# Substitutions in a nanobody designed against a streptococcal acyl carrier protein

The target was the acyl carrier protein of Streptococcus, with the sequence: MTKDEIYARIQKILVEQKGEDFLISPDLSLNDQIAEDSVEVMEFVISLEDEFGMDISDHDIENLTTLSDIVSYIQNKNVR

The starting nanobody, numbered sequentially rather than by an antibody scheme, was: QLQLQESGPGLVKPSETLSLTCTVSGGSVSDSGVRWGWIRQPPGKGLEWIGHIRYGEPFVYEPSLENRVTISVDTSKNQFSLKLSSVTAADTAVYYCARARRGEKRIHRGQGTLVTVSS

All structures and binding effects described here were computed predictions, not measurements.

(1) The first variant changed binder isoleucine 107 to valine in CDR3. The isoleucine lay against target Met42 and Glu43, with a backbone hydrogen bond to Glu43. With this substitution, the binder was expected to bind more tightly. Valine kept the same contacts, so they did not explain the gain, although a shorter branched side chain may have fitted the target helix more easily. This variant became the parent sequence, the best design so far and the basis for further substitution.

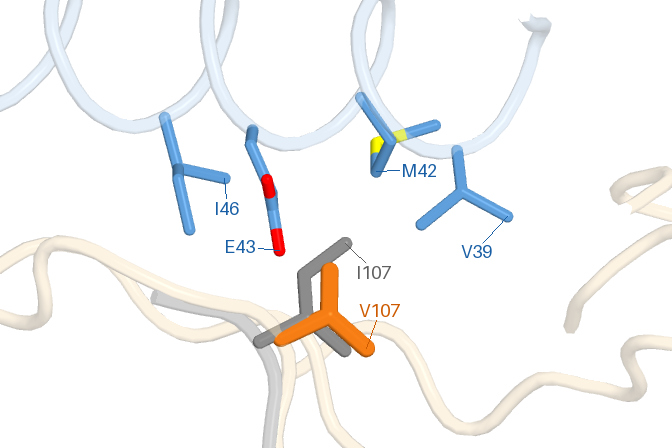
Isoleucine 107 to valine, with the old side chain in gray, the new one in orange, and target Val39, Met42, Glu43 and Ile46 in blue. Each close-up shows one of several predicted models, with close polar atoms joined by dashes; the description keeps to bonds found in a majority of the models.

(2) The substitution of serine 32 to arginine altered a CDR1 residue that had no persistent contact with the target. Binding was expected to stay roughly level with that of the parent sequence. Arginine also found no lasting partner, suggesting that added positive charge did little out of reach of the target's acidic residues. The variant was not retained.

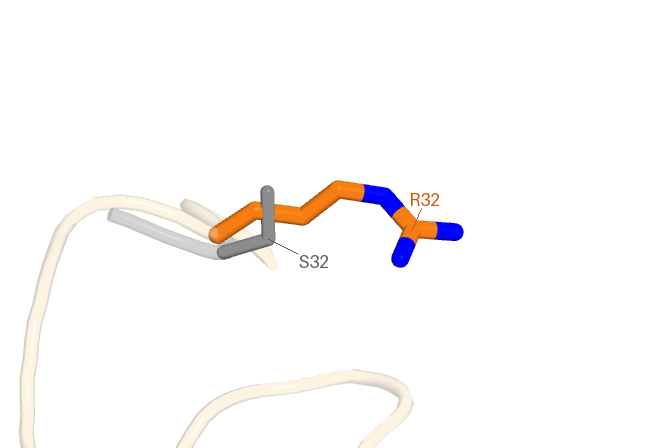
Serine 32 to arginine, with no target residue near enough to be drawn.

(3) This variant combined aspartate 31 to glutamate with serine 32 to arginine, at CDR1 positions that did not steadily engage the target. Once the binder acquired both, the complex was predicted to be more stable. Neither new residue formed a lasting contact, but binder Arg54 gained a salt bridge to target Asp58, which suggested an indirect effect. Because Arg32 alone had been neutral, Glu31 probably contributed, either by itself or together with Arg32. Both were carried forward.

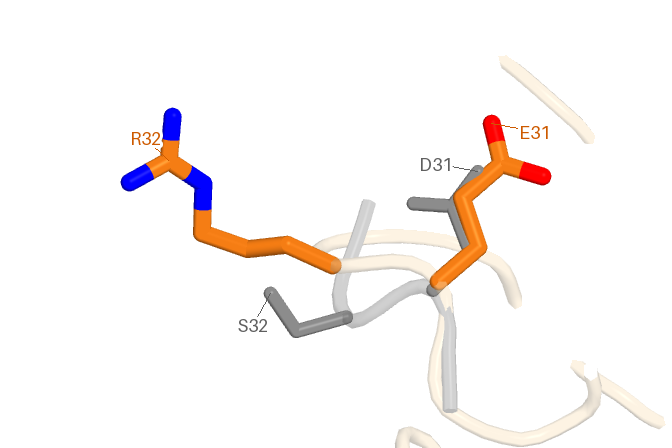
Aspartate 31 to glutamate and serine 32 to arginine, with no target residue near enough to be drawn.

(4) Arginine 102 to valine replaced a CDR3 residue that rested on target Glu49, Asp50 and Gly53 and hydrogen-bonded to the backbone of Met54. The variant was predicted to roughly match the parent sequence as a binder. Valine preserved only the packing against Glu49 and Asp50, and binder Val107 lost contact with target Met42. The preserved packing may therefore have mattered more than arginine's charge or hydrogen bond. The parent sequence kept Arg102.

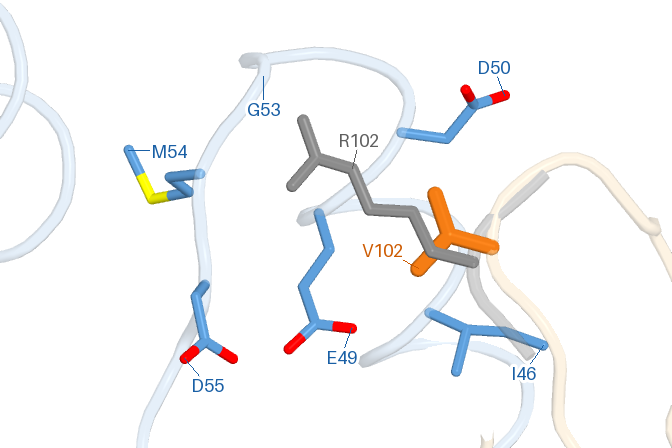
Arginine 102 to valine, beside target Glu49, Asp50, Gly53 and Met54.

(5) Valine 107 to isoleucine restored the original residue where valine now touched target Val39, Met42 and Glu43, with its backbone hydrogen-bonded to Glu43. With isoleucine, the binder was expected to bind less tightly. The Val39 contact and the hydrogen bond disappeared, as did the packing of binder Ala100 against target Met42 and of binder Arg106 against target Glu43. A new backbone hydrogen bond from binder Gly103 to target Asp50 apparently did not compensate. The extra carbon may have displaced the loop, in keeping with the first variant, and Val107 was retained.

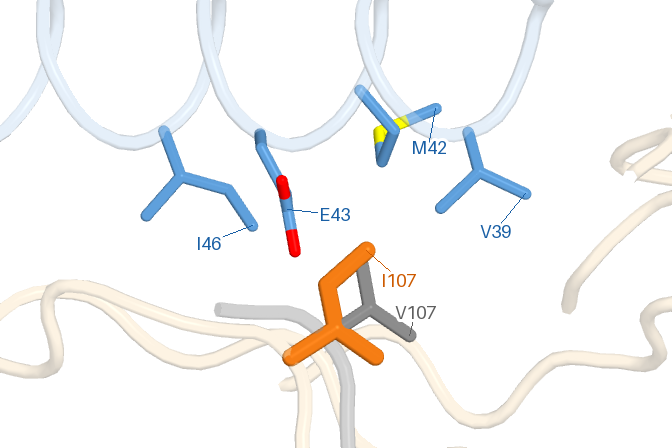
Valine 107 to isoleucine, beside target Val39, Met42, Glu43 and Ile46.

(6) Arginine 102 to tyrosine placed an aromatic ring where arginine met target Glu49, Asp50, Gly53 and the Met54 backbone. Binding was expected to decrease relative to the parent sequence. Tyrosine only grazed target Ile46 and Glu49, and binder Arg54 lost its salt bridge to target Asp58. The rigid ring probably could not settle against Glu49 and Asp50 as both arginine and valine had done. The variant was set aside.

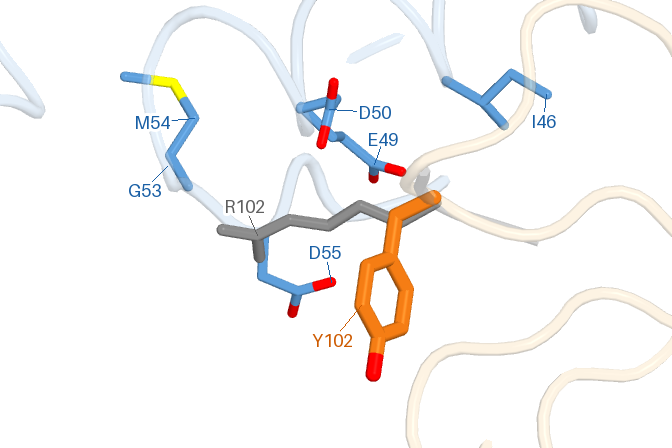
Arginine 102 to tyrosine, beside target Ile46, Glu49, Asp50 and Met54.

(7) Alanine 100 to arginine changed a small CDR3 residue that sat against target Met42. The resulting complex was predicted to be far less stable. No reliable binding arrangement emerged, so new contacts could not be assigned. A long, charged side chain was plausibly a poor fit for a confined, nonpolar site beside methionine. Ala100 remained.

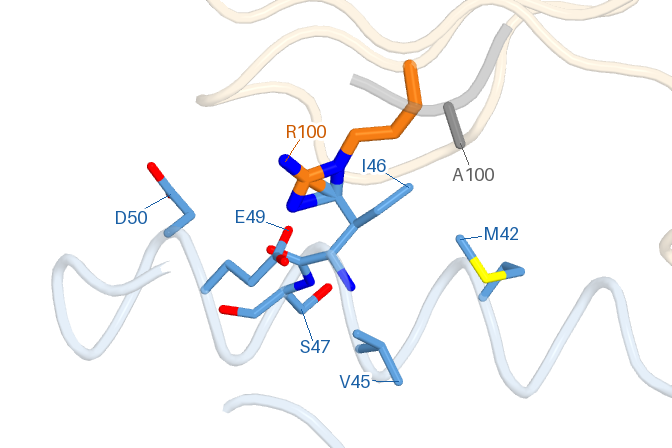
Alanine 100 to arginine, beside target Met42, Val45, Ile46 and Glu49.

(8) Lysine 105 to glycine was paired with valine 107 to isoleucine in CDR3. The lysine formed a salt bridge with target Glu16, while the valine contacted target Val39, Met42 and Glu43. The parent sequence was predicted to remain the better binder. Gly105 merely brushed target Glu43, Ile46 and Ser47, and Ile107 packed only against Glu43. Binder Arg54 also lost its hydrogen bond to the target Ile56 backbone, and binder Ala100 its contact with Met42. Since isoleucine alone had been unfavorable, any separate cost of removing the lysine was uncertain. Neither substitution was kept.

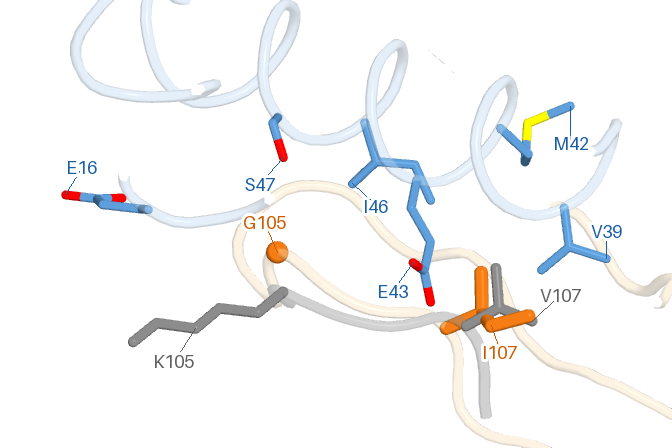
Lysine 105 to glycine and valine 107 to isoleucine, beside target Glu16, Val39, Met42 and Glu43.

(9) Glycine 103 to arginine added a side chain at a CDR3 position in marginal contact with target Asp50. With this substitution, the binder was expected to bind less tightly. Arginine formed a salt bridge with Asp50, but the bridge between binder Lys105 and target Glu16 was lost. One ion pair thus seemed to come at the expense of another, perhaps because the loop relied on the backbone freedom of glycine. Gly103 was retained.

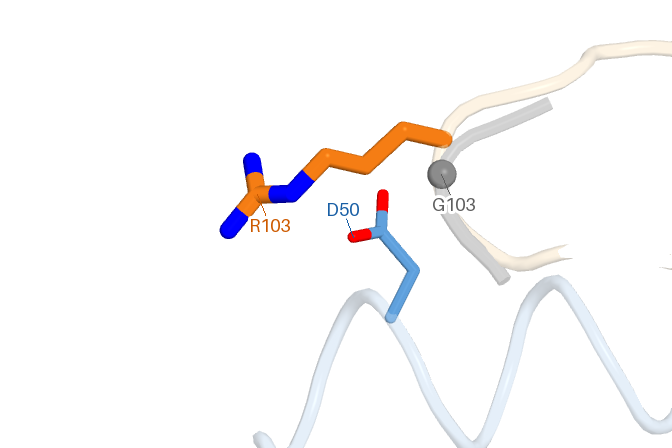
Glycine 103 to arginine, beside target Asp50.

(10) Alanine 100 to leucine enlarged the side chain lying against target Met42 while keeping it nonpolar. Binding was expected to fall below that of the parent sequence. Leucine reached both Met42 and Ile46 of the target, but binder Val107 lost contact with Met42, and binder Arg54 lost its hydrogen bond to the target Ile56 backbone. The larger group probably made its contacts by pushing other parts of the interface out of place. It was not carried forward.

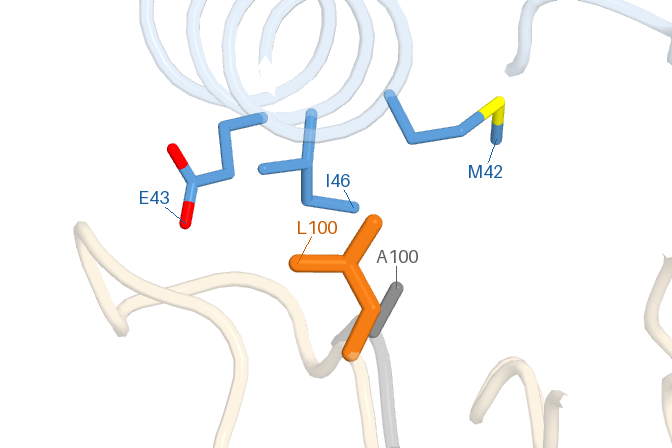
Alanine 100 to leucine, beside target Met42, Glu43 and Ile46.

(11) Alanine 100 to tyrosine exchanged the methyl group touching target Met42 for a ring bearing a hydroxyl. Once the binder acquired it, the complex was predicted to be much less stable. The binder could not be placed on the target with confidence. Like arginine, tyrosine combined bulk with polarity, which may explain why both fared worse than leucine. The parent sequence was unchanged.

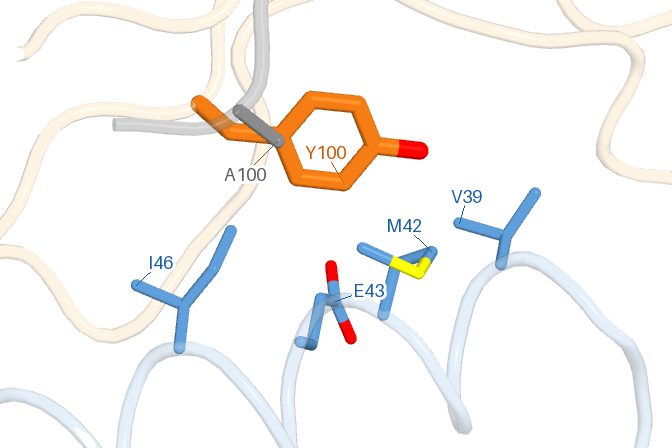
Alanine 100 to tyrosine, beside target Val39, Met42, Glu43 and Ile46.

(12) Alanine 100 to serine added a hydroxyl to the residue contacting target Met42. The parent sequence was predicted to be the better binder by a wide margin. Again, no dependable bound structure was obtained. Size alone could hardly account for this, and a likelier cause was the cost of burying a polar group without a hydrogen-bonding partner. The site appeared to favor a side chain both small and nonpolar, and alanine stayed.

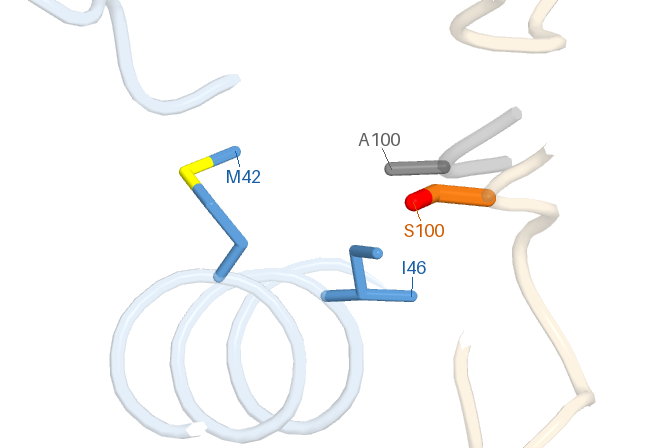
Alanine 100 to serine, beside target Met42 and Ile46.

(13) Arginine 101 to glutamine was combined with glycine 103 to leucine, at CDR3 positions that lightly touched target Ile46 and Asp50, respectively. With both substitutions, the binder was expected to bind less tightly. The new residues made the same faint contacts, and binder Arg54 gained a salt bridge to target Glu49, so the contacts did not explain the decline. Reduced flexibility at position 103 would agree with the ninth variant, but the substitutions could not be separated. Neither was adopted.

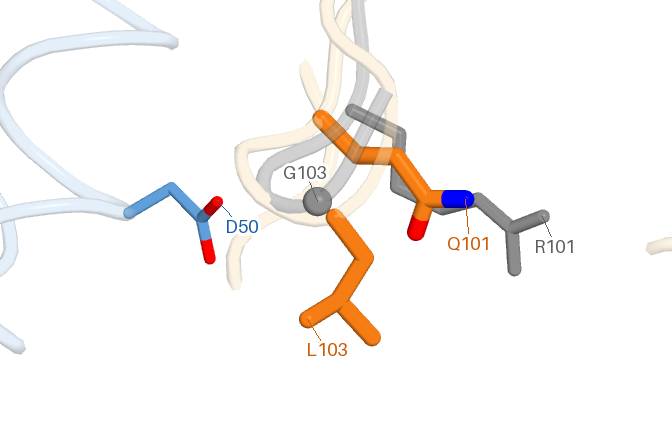
Arginine 101 to glutamine and glycine 103 to leucine, beside target Asp50.

(14) Tyrosine 55 to aspartate altered a binder CDR2 residue with no sustained target contact. Binding was expected to increase relative to the parent sequence. The aspartate did not steadily engage the target either, but the surrounding interface shifted. Binder Arg54 exchanged its salt bridge with target Asp58 for one with Glu49, and binder Phe59 came to rest against target Asp58 and Glu62. Packing was lost between binder Arg35 and target Met42, and between binder Val60 and target Asp58. The benefit probably arose from a repositioning of CDR2, and this variant became the parent sequence.

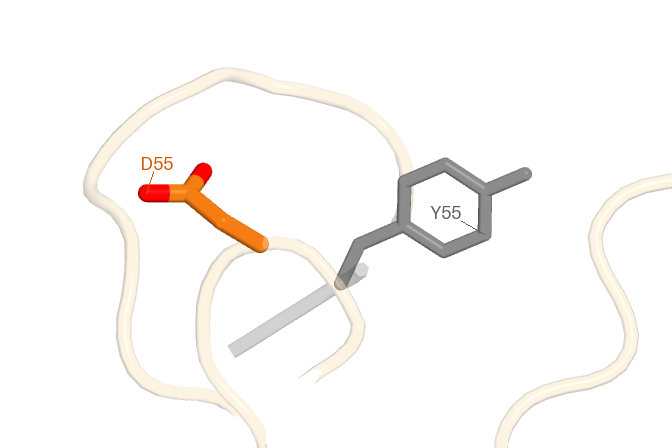
Tyrosine 55 to aspartate, with no target residue near enough to be drawn.

(15) Arginine 106 to valine was introduced together with valine 107 to tyrosine in CDR3. Arg106 lay against target Glu43 and formed a salt bridge with it, while Val107 touched target Val39 and Glu43 and made a backbone hydrogen bond to the latter. The resulting complex was predicted to be far less stable. Val106 had no lasting contact, and Tyr107 kept the packing but not the hydrogen bond, although binder Arg102 gained contact with target Gly53. Loss of the polar interactions with Glu43 was a likely cause, but neither substitution was tested alone. Both were discarded.

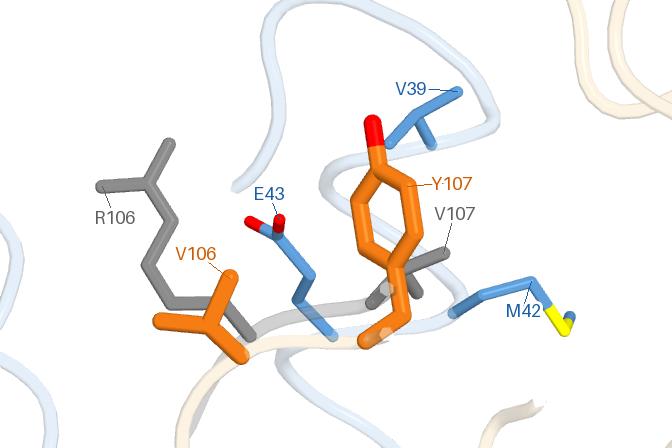
Arginine 106 to valine and valine 107 to tyrosine, beside target Val39, Met42 and Glu43.

(16) Binder aspartate 55 to leucine was paired with glycine 56 to serine, at CDR2 positions lacking steady target contacts. The parent sequence was predicted to outperform this variant. Neither new residue engaged the target, but binder Phe59 lost its packing against target Asp58 and Glu62, as did binder Tyr61 against target Ser38. Binder Arg35 regained contact with target Met42, while the binder's own Glu62 moved against target Asp58, bringing like charges together. The lost packing and this repulsion may explain the result, which could not be assigned to either substitution. Neither was kept.

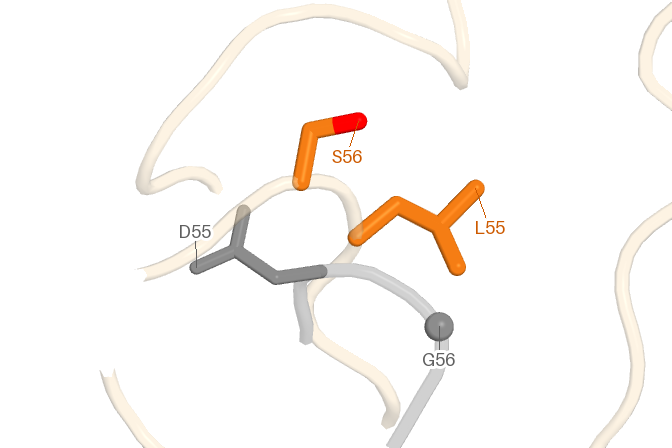
Aspartate 55 to leucine and glycine 56 to serine, with no target residue near enough to be drawn.

The best design overall was the fourteenth variant, which carried aspartate 31 to glutamate, serine 32 to arginine, tyrosine 55 to aspartate and isoleucine 107 to valine. It was predicted to bind far better than the starting nanobody, through a confidently modelled interface.

Its sequence was: QLQLQESGPGLVKPSETLSLTCTVSGGSVSERGVRWGWIRQPPGKGLEWIGHIRDGEPFVYEPSLENRVTISVDTSKNQFSLKLSSVTAADTAVYYCARARRGEKRVHRGQGTLVTVSS

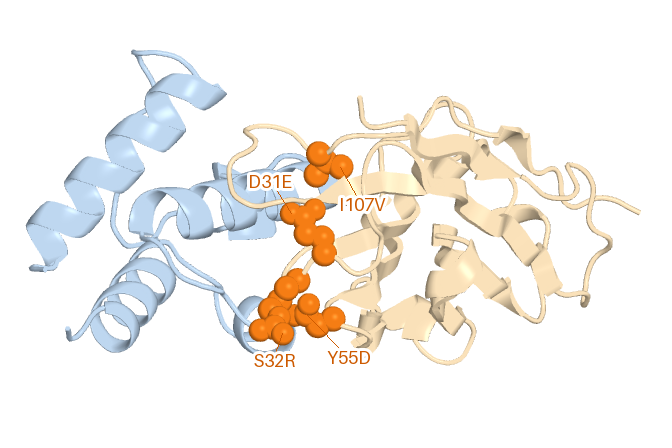
The whole final complex, with the target in pale blue, the binder in pale orange and the side chains that differ from the start as orange spheres.

Taken together, the predictions favored a binder that covered the target's nonpolar patch and met the nearby acidic residues with basic side chains. Framework Ile39, Leu47 and Trp49 covered target Val39, while Trp49 and Tyr61 lay against target Ser38 and Met42. Binder Arg35 paired with target Glu49 and Asp58, Arg54 with target Glu49 and Asp55, and Arg106 with target Glu43. Binder His52 and Phe59 added hydrogen bonding and aromatic packing around target Asp58. Most of these positions were never varied, so their roles rested on modelled contacts alone.

Among the binder positions tested, the predictions favored small, nonpolar alanine at 100, although it made no steady contact in the final model, along with glycine at 103 and compact valine at 107 beside Arg106. Position 102 accepted arginine or valine, both able to lie against target Glu49 and Asp50. Outside the contact surface, binder Asp55 and the pairing of Glu31 with Arg32 appeared to help indirectly. The predictions disfavored bulk or polarity at 100, tyrosine at 102, larger residues at 107, loss of the polar contacts with target Glu43, and a new salt bridge from position 103 gained at the expense of an existing one.